Biochemist: The target is a DUF1311 domain-containing protein from Betaproteobacteria, possibly just one domain of it, with this sequence: MRKLLLSLLMLPMISFASDSLDMSNLKCGKLQIYSSTTLQEVQDSCLIRRQYPHTKAIAETKQDFDWIDRFPKLYEVQLFATTPAKNNLVRCDFESQDPKAALVGCR

The starting design is an 82-residue minibinder: ESEEELFEELKKAKELSEDEQIALFKKVANNSKLSEEERDLLFMAYAAILNEDAENFKEIIAKVKDKLLKEALEELYKKFFQ

In silico complex, binder last:
């Protein structure tokens, strides 16, 4: 009974944890990614799969919509990083395409 | 620089610094005729090197269809993991 209830509560927590990487272990090349990391630092130090404006047309999750509402010029970079994820593919969003744009979050 | 020369440079990546390795992998990806899938496999292979994940690296090699890229990655496997 308790584990079943915890499992039901964990569906939102699993999604939330999936949307919120452990930043203490996220590296791309020699770059440790912090909340203060800029887009330019990622573009200089990381192997990037794709990058693009992260708009409502491609948004999938509640977090995507929440981020887009706060940052209308949201810009996403898919990067290959050291991480517990099997393919090492991480998506990091920045406030805009500006080189000095601050990190919003990774997942 | 020909694609064959790029893959020969790739075989020597362990001799480079991490910054130089990243630049080389970008150079290979941008100047070769690899498919989108093979470009992804190339970058996943470098991530596997950084994670010291030999098993994942071998799985990546098995998926590569380009013969010259596969040979280059097999050489990298020997140098980084053996």
């Amino acid at each position: 009974m308790r584990k079943l209830l915890l499992s039901l509560l964990m569906l939102p927590m699993i999604s939330f944890a999936s949307d919120s990487l452990d930043m203490s272990n996220l590296k791309c090349g020699k770059l440790q990614i912090y909340s203060s990391t800029t887009l330019q630092e990622v573009q200089d130090s990381c192997l990037i799969r794709r990058q693009y404006p992260h708009t409502k047309a491609i948004a999938e999750t509640k977090q995507d919509f929440d981020w887009i509402d706060r940052f209308p010029k949201l810009y996403e970079v898919q990067l290959f990083a050291t991480t517990p994820a099997k393919n090492n593919l991480v998506r990091c969003d920045f406030e805009s395409q500006d080189p000095k744009a601050a990190l919003v979050g990774c997942r | 620089e020909s694609e064959e020369e790029l893959f020969e440079e790739l075989k020597k990546a362990k001799e480079l610094s991490e910054d130089e390795q990243i630049a080389l992998f970008k150079k290979v990806a941008n100047n070769s005729k690899l498919s989108e899938e093979e470009r992804d496999l190339l970058f996943m292979a470098y991530a596997a090197i950084l994670n010291e994940d030999a098993e994942n690296f071998k799985e990546i090699i098995a998926k590569v269809k380009d013969k010259l890229l596969k040979e280059a990655l097999e050489e990298l496997y020997k140098k980084f993991f053996q």

How does it sit on the target?

Structural biologist: Every structure and binding effect here is computed, and nothing is measured. The binder uses its second and third helices. Its I22, F25, K26, F43 and Y46 gather around L47 in a target loop, while F43 and M44 cover the target's F80. Binder D19, E36 and D40 form salt bridges with target K30, R50 and R49, respectively.

Biochemist: The first trial is D19H, in helix 2. What happens?

Structural biologist: Computed binding goes down. D19 lies against target K30 and pairs with its charge, whereas the mostly neutral histidine finds no lasting partner. Binder D40 gains contact with target F80, but that apparently cannot make up for the lost salt bridge.

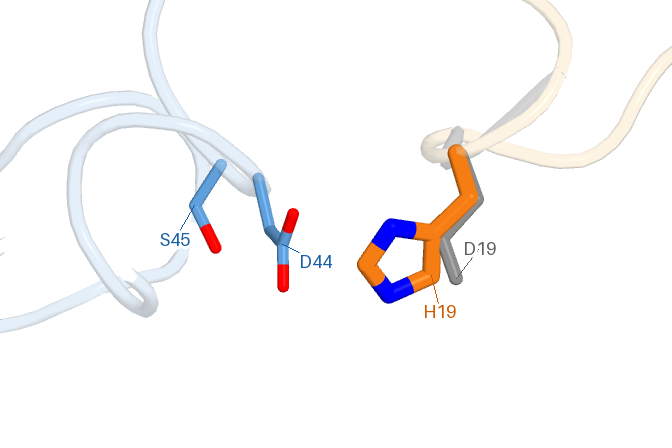
D19H near target D44 and S45, with the old binder laid onto the new pose, the old side chain gray, the new one orange and target residues blue. Each close-up shows one of several predicted models, with close polar atoms joined by dashes; the description keeps to bonds found in a majority of the models.

Biochemist: What about D40E, in helix 3?

Structural biologist: It lowers computed binding. D40 rests against target R49 and forms a salt bridge with it, but with glutamate the binder cannot be placed reliably. The charge is unchanged, so the extra methylene may put the carboxylate in an awkward spot.

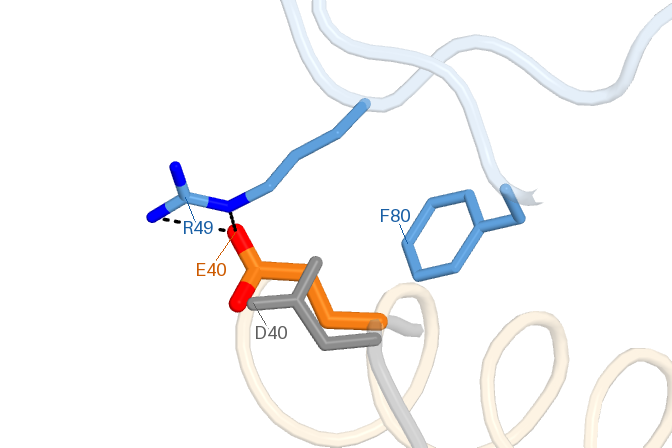
D40E with target R49 and F80.

Biochemist: And D40N?

Structural biologist: Computed binding goes down here too, and the pose is uncertain. Asparagine is about the size of aspartate but has no charge to offer target R49. Taken with glutamate, this suggests that both length and charge matter.

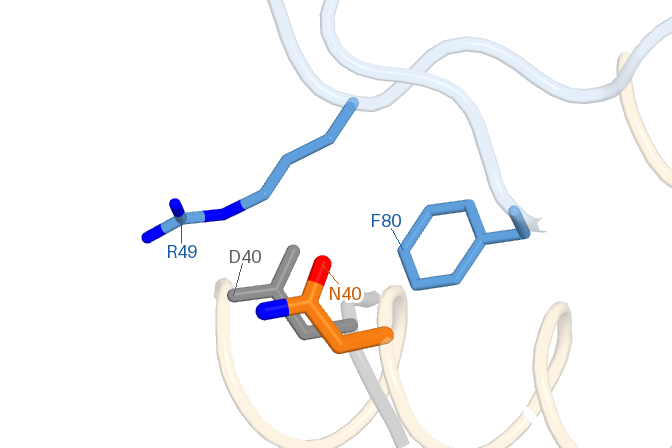
D40N beside target R49 and F80.

Biochemist: How do E36K and F43K fare together in helix 3?

Structural biologist: Computed binding drops sharply, with no dependable pose. One lysine replaces the acid paired with target R50, and the other puts a charge where a ring meets target L47 and F80. Either could be harmful, and this trial cannot separate them.

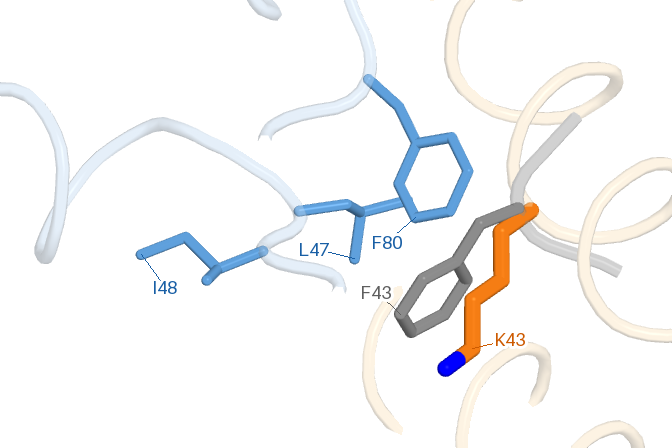
F43K with target L47, I48 and F80.

Biochemist: Then what does E36K do alone?

Structural biologist: It is enough to send computed binding far down, and again the binder has no clear placement. Lysine probably turns the attraction to target R50 into repulsion. That leaves open how much F43K costs by itself.

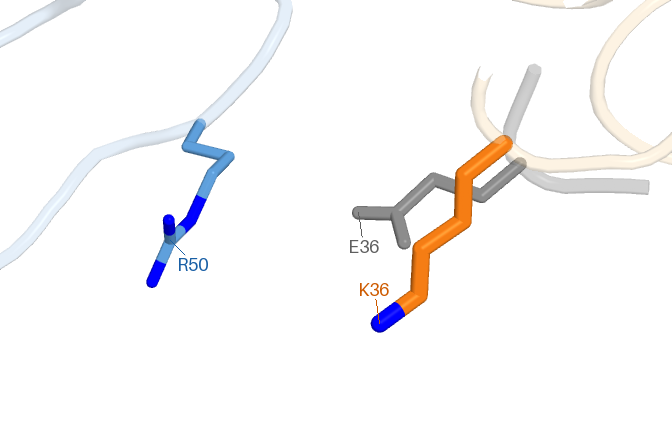
E36K with target R50.

Biochemist: The next trial combines E36D with N56K, in helix 4.

Structural biologist: Computed binding goes down. D36 loses the salt bridge to target R50, perhaps because aspartate is too short to reach. N56 only grazes target N88, and K56 holds on to nothing. The lost bridge is the likelier cause, though neither substitution is isolated.

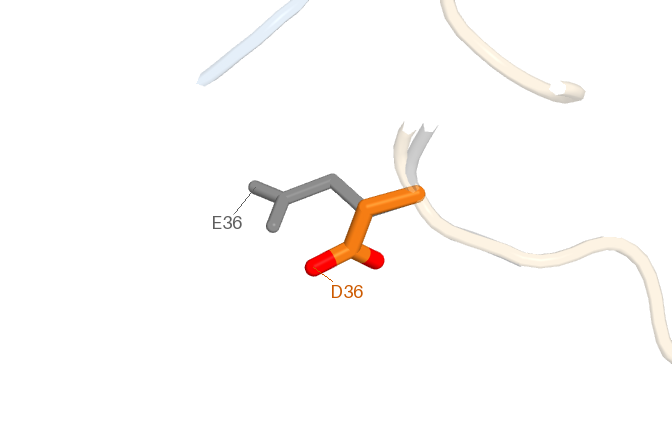
E36D, with the old binder laid onto the new pose and no target residue near enough to draw.

Biochemist: What comes of F43M?

Structural biologist: A large fall in computed binding, and no trustworthy model of the complex. Methionine is hydrophobic, but its flexible chain may be a poor substitute for a flat, rigid ring against target L47 and F80.

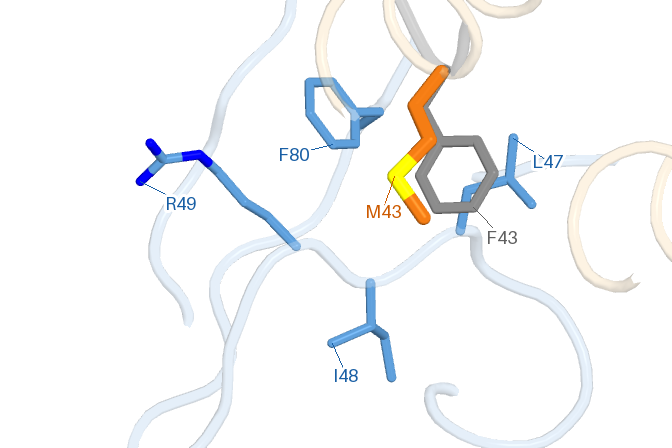
F43M near target L47, I48, R49 and F80, with the variant laid onto the earlier design's pose.

Biochemist: And F43W with Y46R, also in helix 3?

Structural biologist: Computed binding goes down steeply, and the docking is unresolved. Both original rings touch target L47. Tryptophan might crowd the site, and arginine brings charge to a nonpolar contact, but I cannot divide the loss between them.

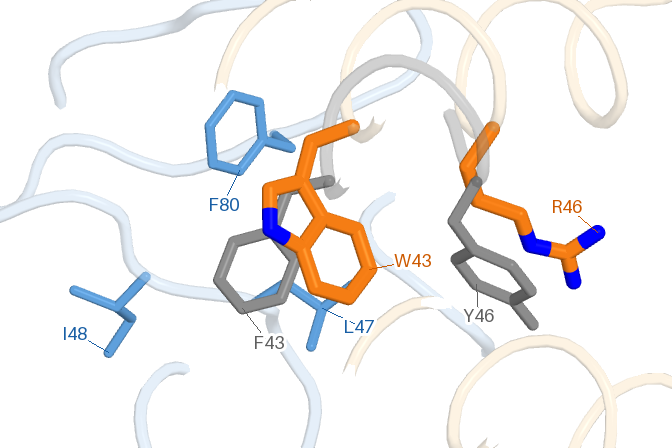
F43W and Y46R with target L47, I48 and F80.

Biochemist: What does D40L do?

Structural biologist: Computed binding falls a long way, with no reliable pose. Leucine can neither pair with the charge of target R49 nor hydrogen-bond to it. That may explain why it fares worse than glutamate or asparagine. The starting design remains the baseline.

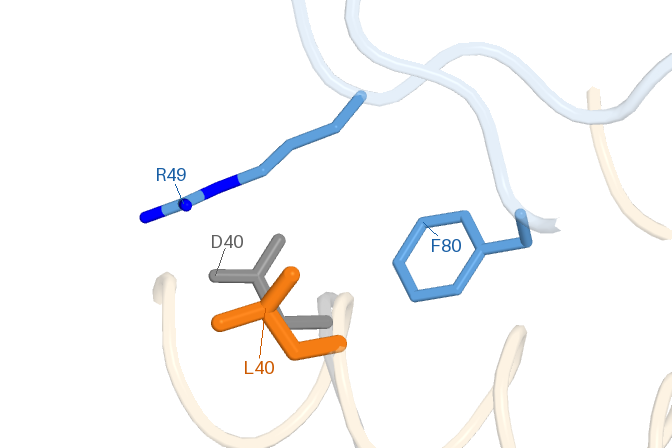
D40L next to target R49 and F80.

Biochemist: How about K26H, in helix 2?

Structural biologist: Computed binding goes up, and this becomes the baseline. K26 hydrogen-bonds to the backbone of target Q43, D44 and C46. Histidine bonds to the backbone of target I48 instead, while still leaning on L47. Elsewhere, binder D40 gains target F80, binder R39 loses its bond to the target R49 backbone, and binder A47 leaves target N88. A compact ring may suit this loop better than a long, flexible chain.

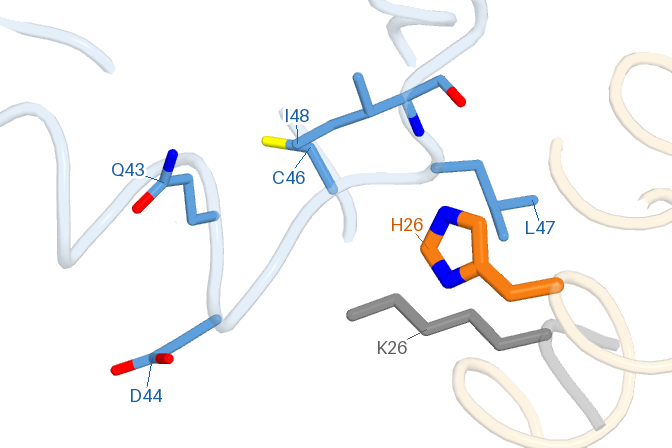
K26H with target Q43, D44, C46, L47 and I48.

Biochemist: On that baseline, what does I22V do in the same helix?

Structural biologist: Computed binding is essentially unchanged. Isoleucine touches target L47, while the smaller valine sits against target S45. It looks like an even trade, and the baseline keeps isoleucine.

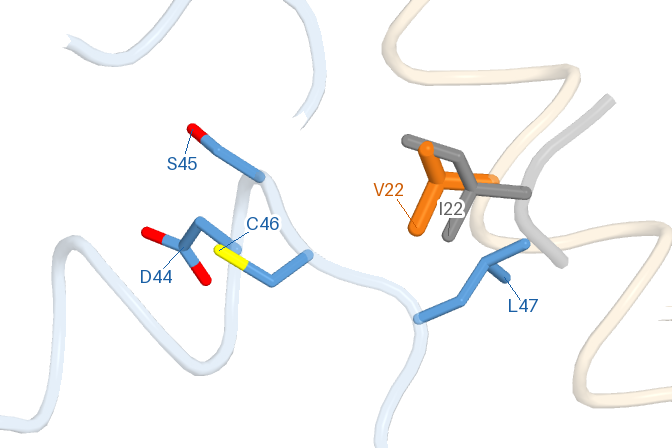
I22V with target D44, S45, C46 and L47.

Biochemist: What about F43Y?

Structural biologist: Computed binding goes down heavily, and the binder has no convincing pose. Tyrosine adds only a hydroxyl, so the site by target L47 and F80 may lack either room for it or a hydrogen-bond partner.

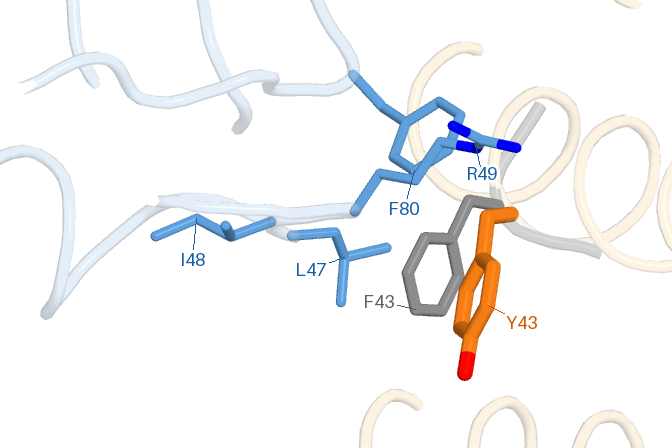
F43Y with target L47, I48, R49 and F80.

Biochemist: And Y46W?

Structural biologist: Computed binding holds about level, so the baseline stays. The larger ring keeps tyrosine's contact with target L47 and extends to target T82, and binder E37 picks up target M13. Added contacts do not necessarily bring a predicted gain.

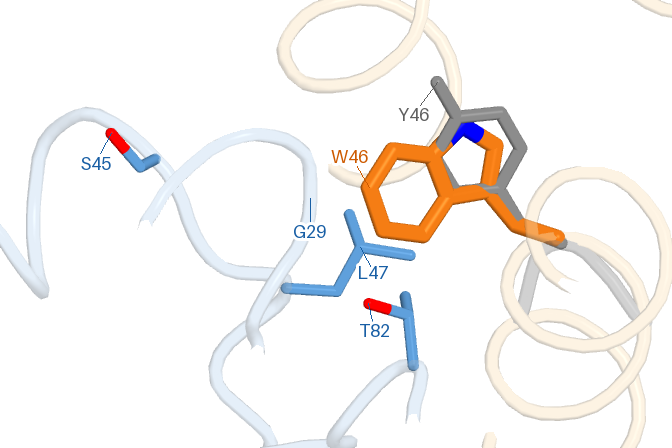
Y46W near target G29, S45, L47 and T82, with the old binder laid onto the new pose.

Biochemist: What happens when F43Y is paired with N56Q?

Structural biologist: Computed binding goes far down, with the placement in doubt. In this baseline, binder N56 only brushes target A85. F43Y alone causes a similar loss, so the glutamine offers no evident rescue.

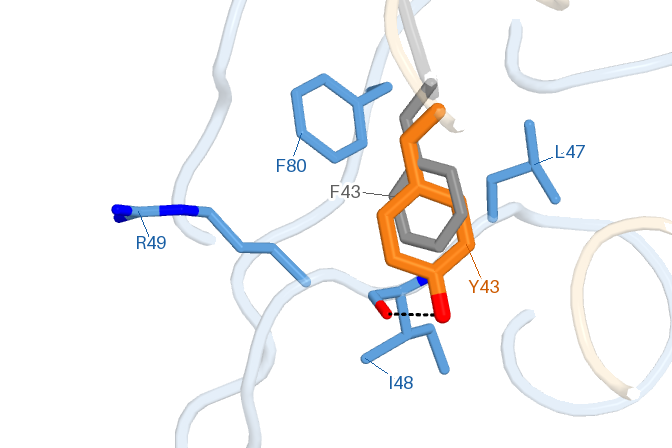
F43Y beside target L47, I48, R49 and F80.

Biochemist: And I22V together with Y46W?

Structural biologist: Computed binding goes up, and both enter the baseline. V22 now touches target S45 as well as L47, W46 spans target L47 and T82, and binder F25 rests against L47, as it does in the starting design. Neither substitution helps alone, so the smaller and larger side chains may complement each other around that leucine.

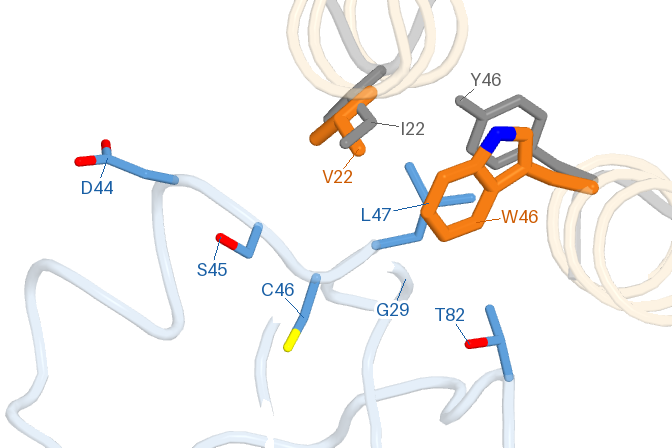
I22V and Y46W with target G29, D44, S45, C46, L47 and T82.

Biochemist: From there, what does H26R do?

Structural biologist: It brings computed binding down sharply. Arginine bonds to the backbone of target Q43 and C46, much as lysine does, but gives up histidine's contacts with target L47 and I48. Binder V22 also loses L47, though binder N51 gains a hydrogen bond to target T83. The long side chain seems to loosen the fit around L47.

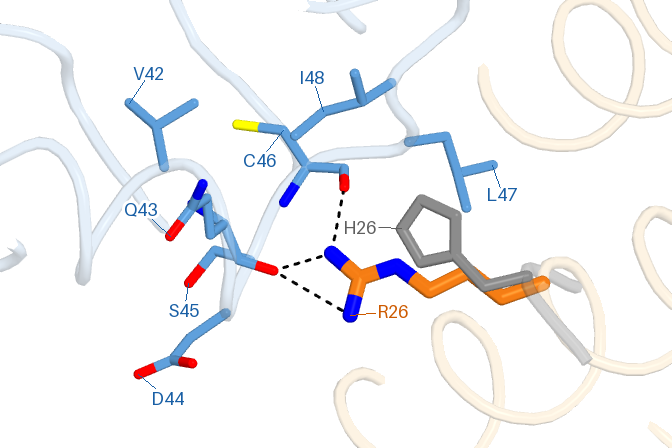
H26R with target residues including Q43, C46, L47 and I48.

Biochemist: How does F43Y fare on the baseline with V22 and W46?

Structural biologist: Computed binding again goes down by a wide margin, without a credible pose. The changes around target L47 apparently make the hydroxyl no easier to accommodate.

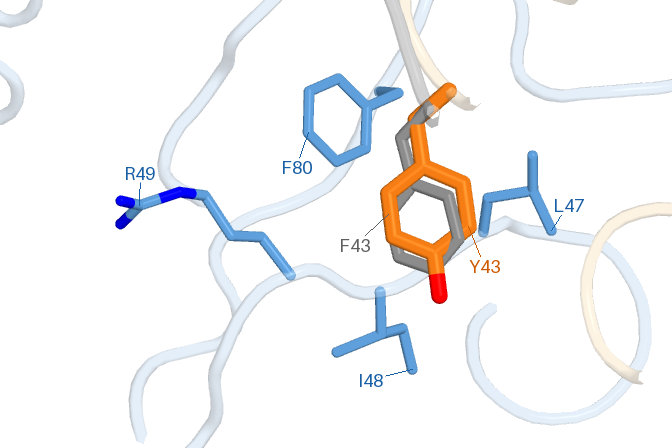
F43Y alongside target L47, I48, R49 and F80.

Biochemist: What about A45S, in the binder's helix 3?

Structural biologist: Computed binding goes up, and the serine joins the baseline. Neither alanine nor serine makes a persistent contact with the target here, so the contacts do not explain the gain.

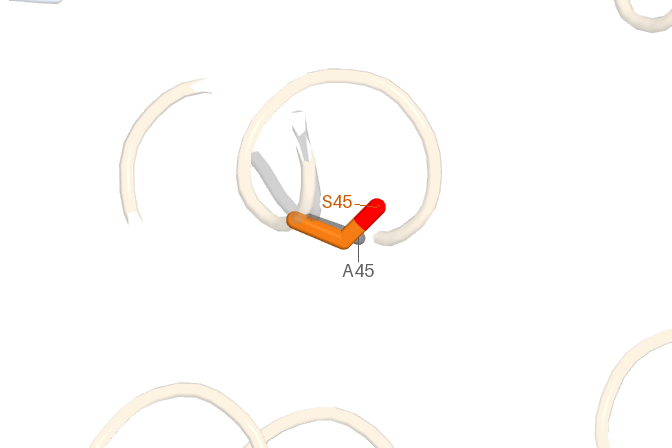
A45S, with no target residue near enough to draw.

Biochemist: Which design comes out best overall?

Structural biologist: The one carrying I22V, K26H, A45S and Y46W. Its computed binding is far above the start, and its interface is predicted with confidence. Its sequence is: ESEEELFEELKKAKELSEDEQVALFHKVANNSKLSEEERDLLFMSWAAILNEDAENFKEIIAKVKDKLLKEALEELYKKFFQ

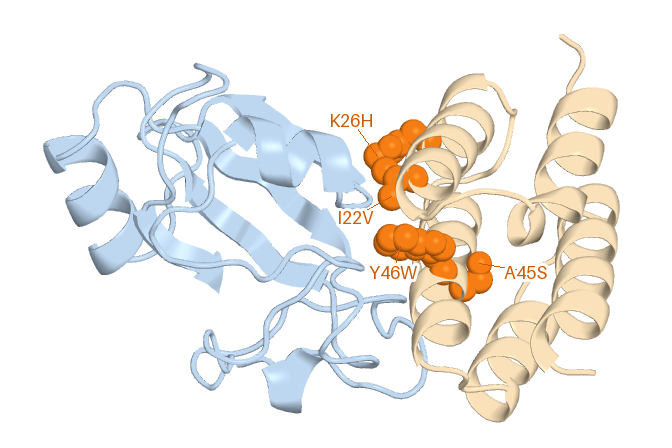
The whole final complex, with the target pale blue, the binder pale orange and side chains that differ from the start as orange spheres.

Biochemist: So what does this target want from a binder?

Structural biologist: The predictions favor a close, largely nonpolar fit around target L47, built from binder V22, F25, H26, F43 and W46. Position 43, which also meets target I48 and F80, prefers phenylalanine, and even methionine or tyrosine is costly. Histidine suits position 26, where it bonds to the target backbone, better than lysine or arginine. Valine at 22 and tryptophan at 46 help as a pair, and serine at 45 helps for unclear reasons.

They also favor acids of the appropriate length, with binder E36 facing target R50 and binder D40 facing target R49. Avoid reversing the charge at 36, and avoid lengthening or neutralizing the side chain at 40. Aspartate beats histidine at binder position 19 in the starting design, although in the final model it is binder E18 that meets target K30, through the backbone. Binder M44 against target I14 and F80, and binder A47, L50 and N51 around target T82, extend the interface, but no trial tests what they prefer.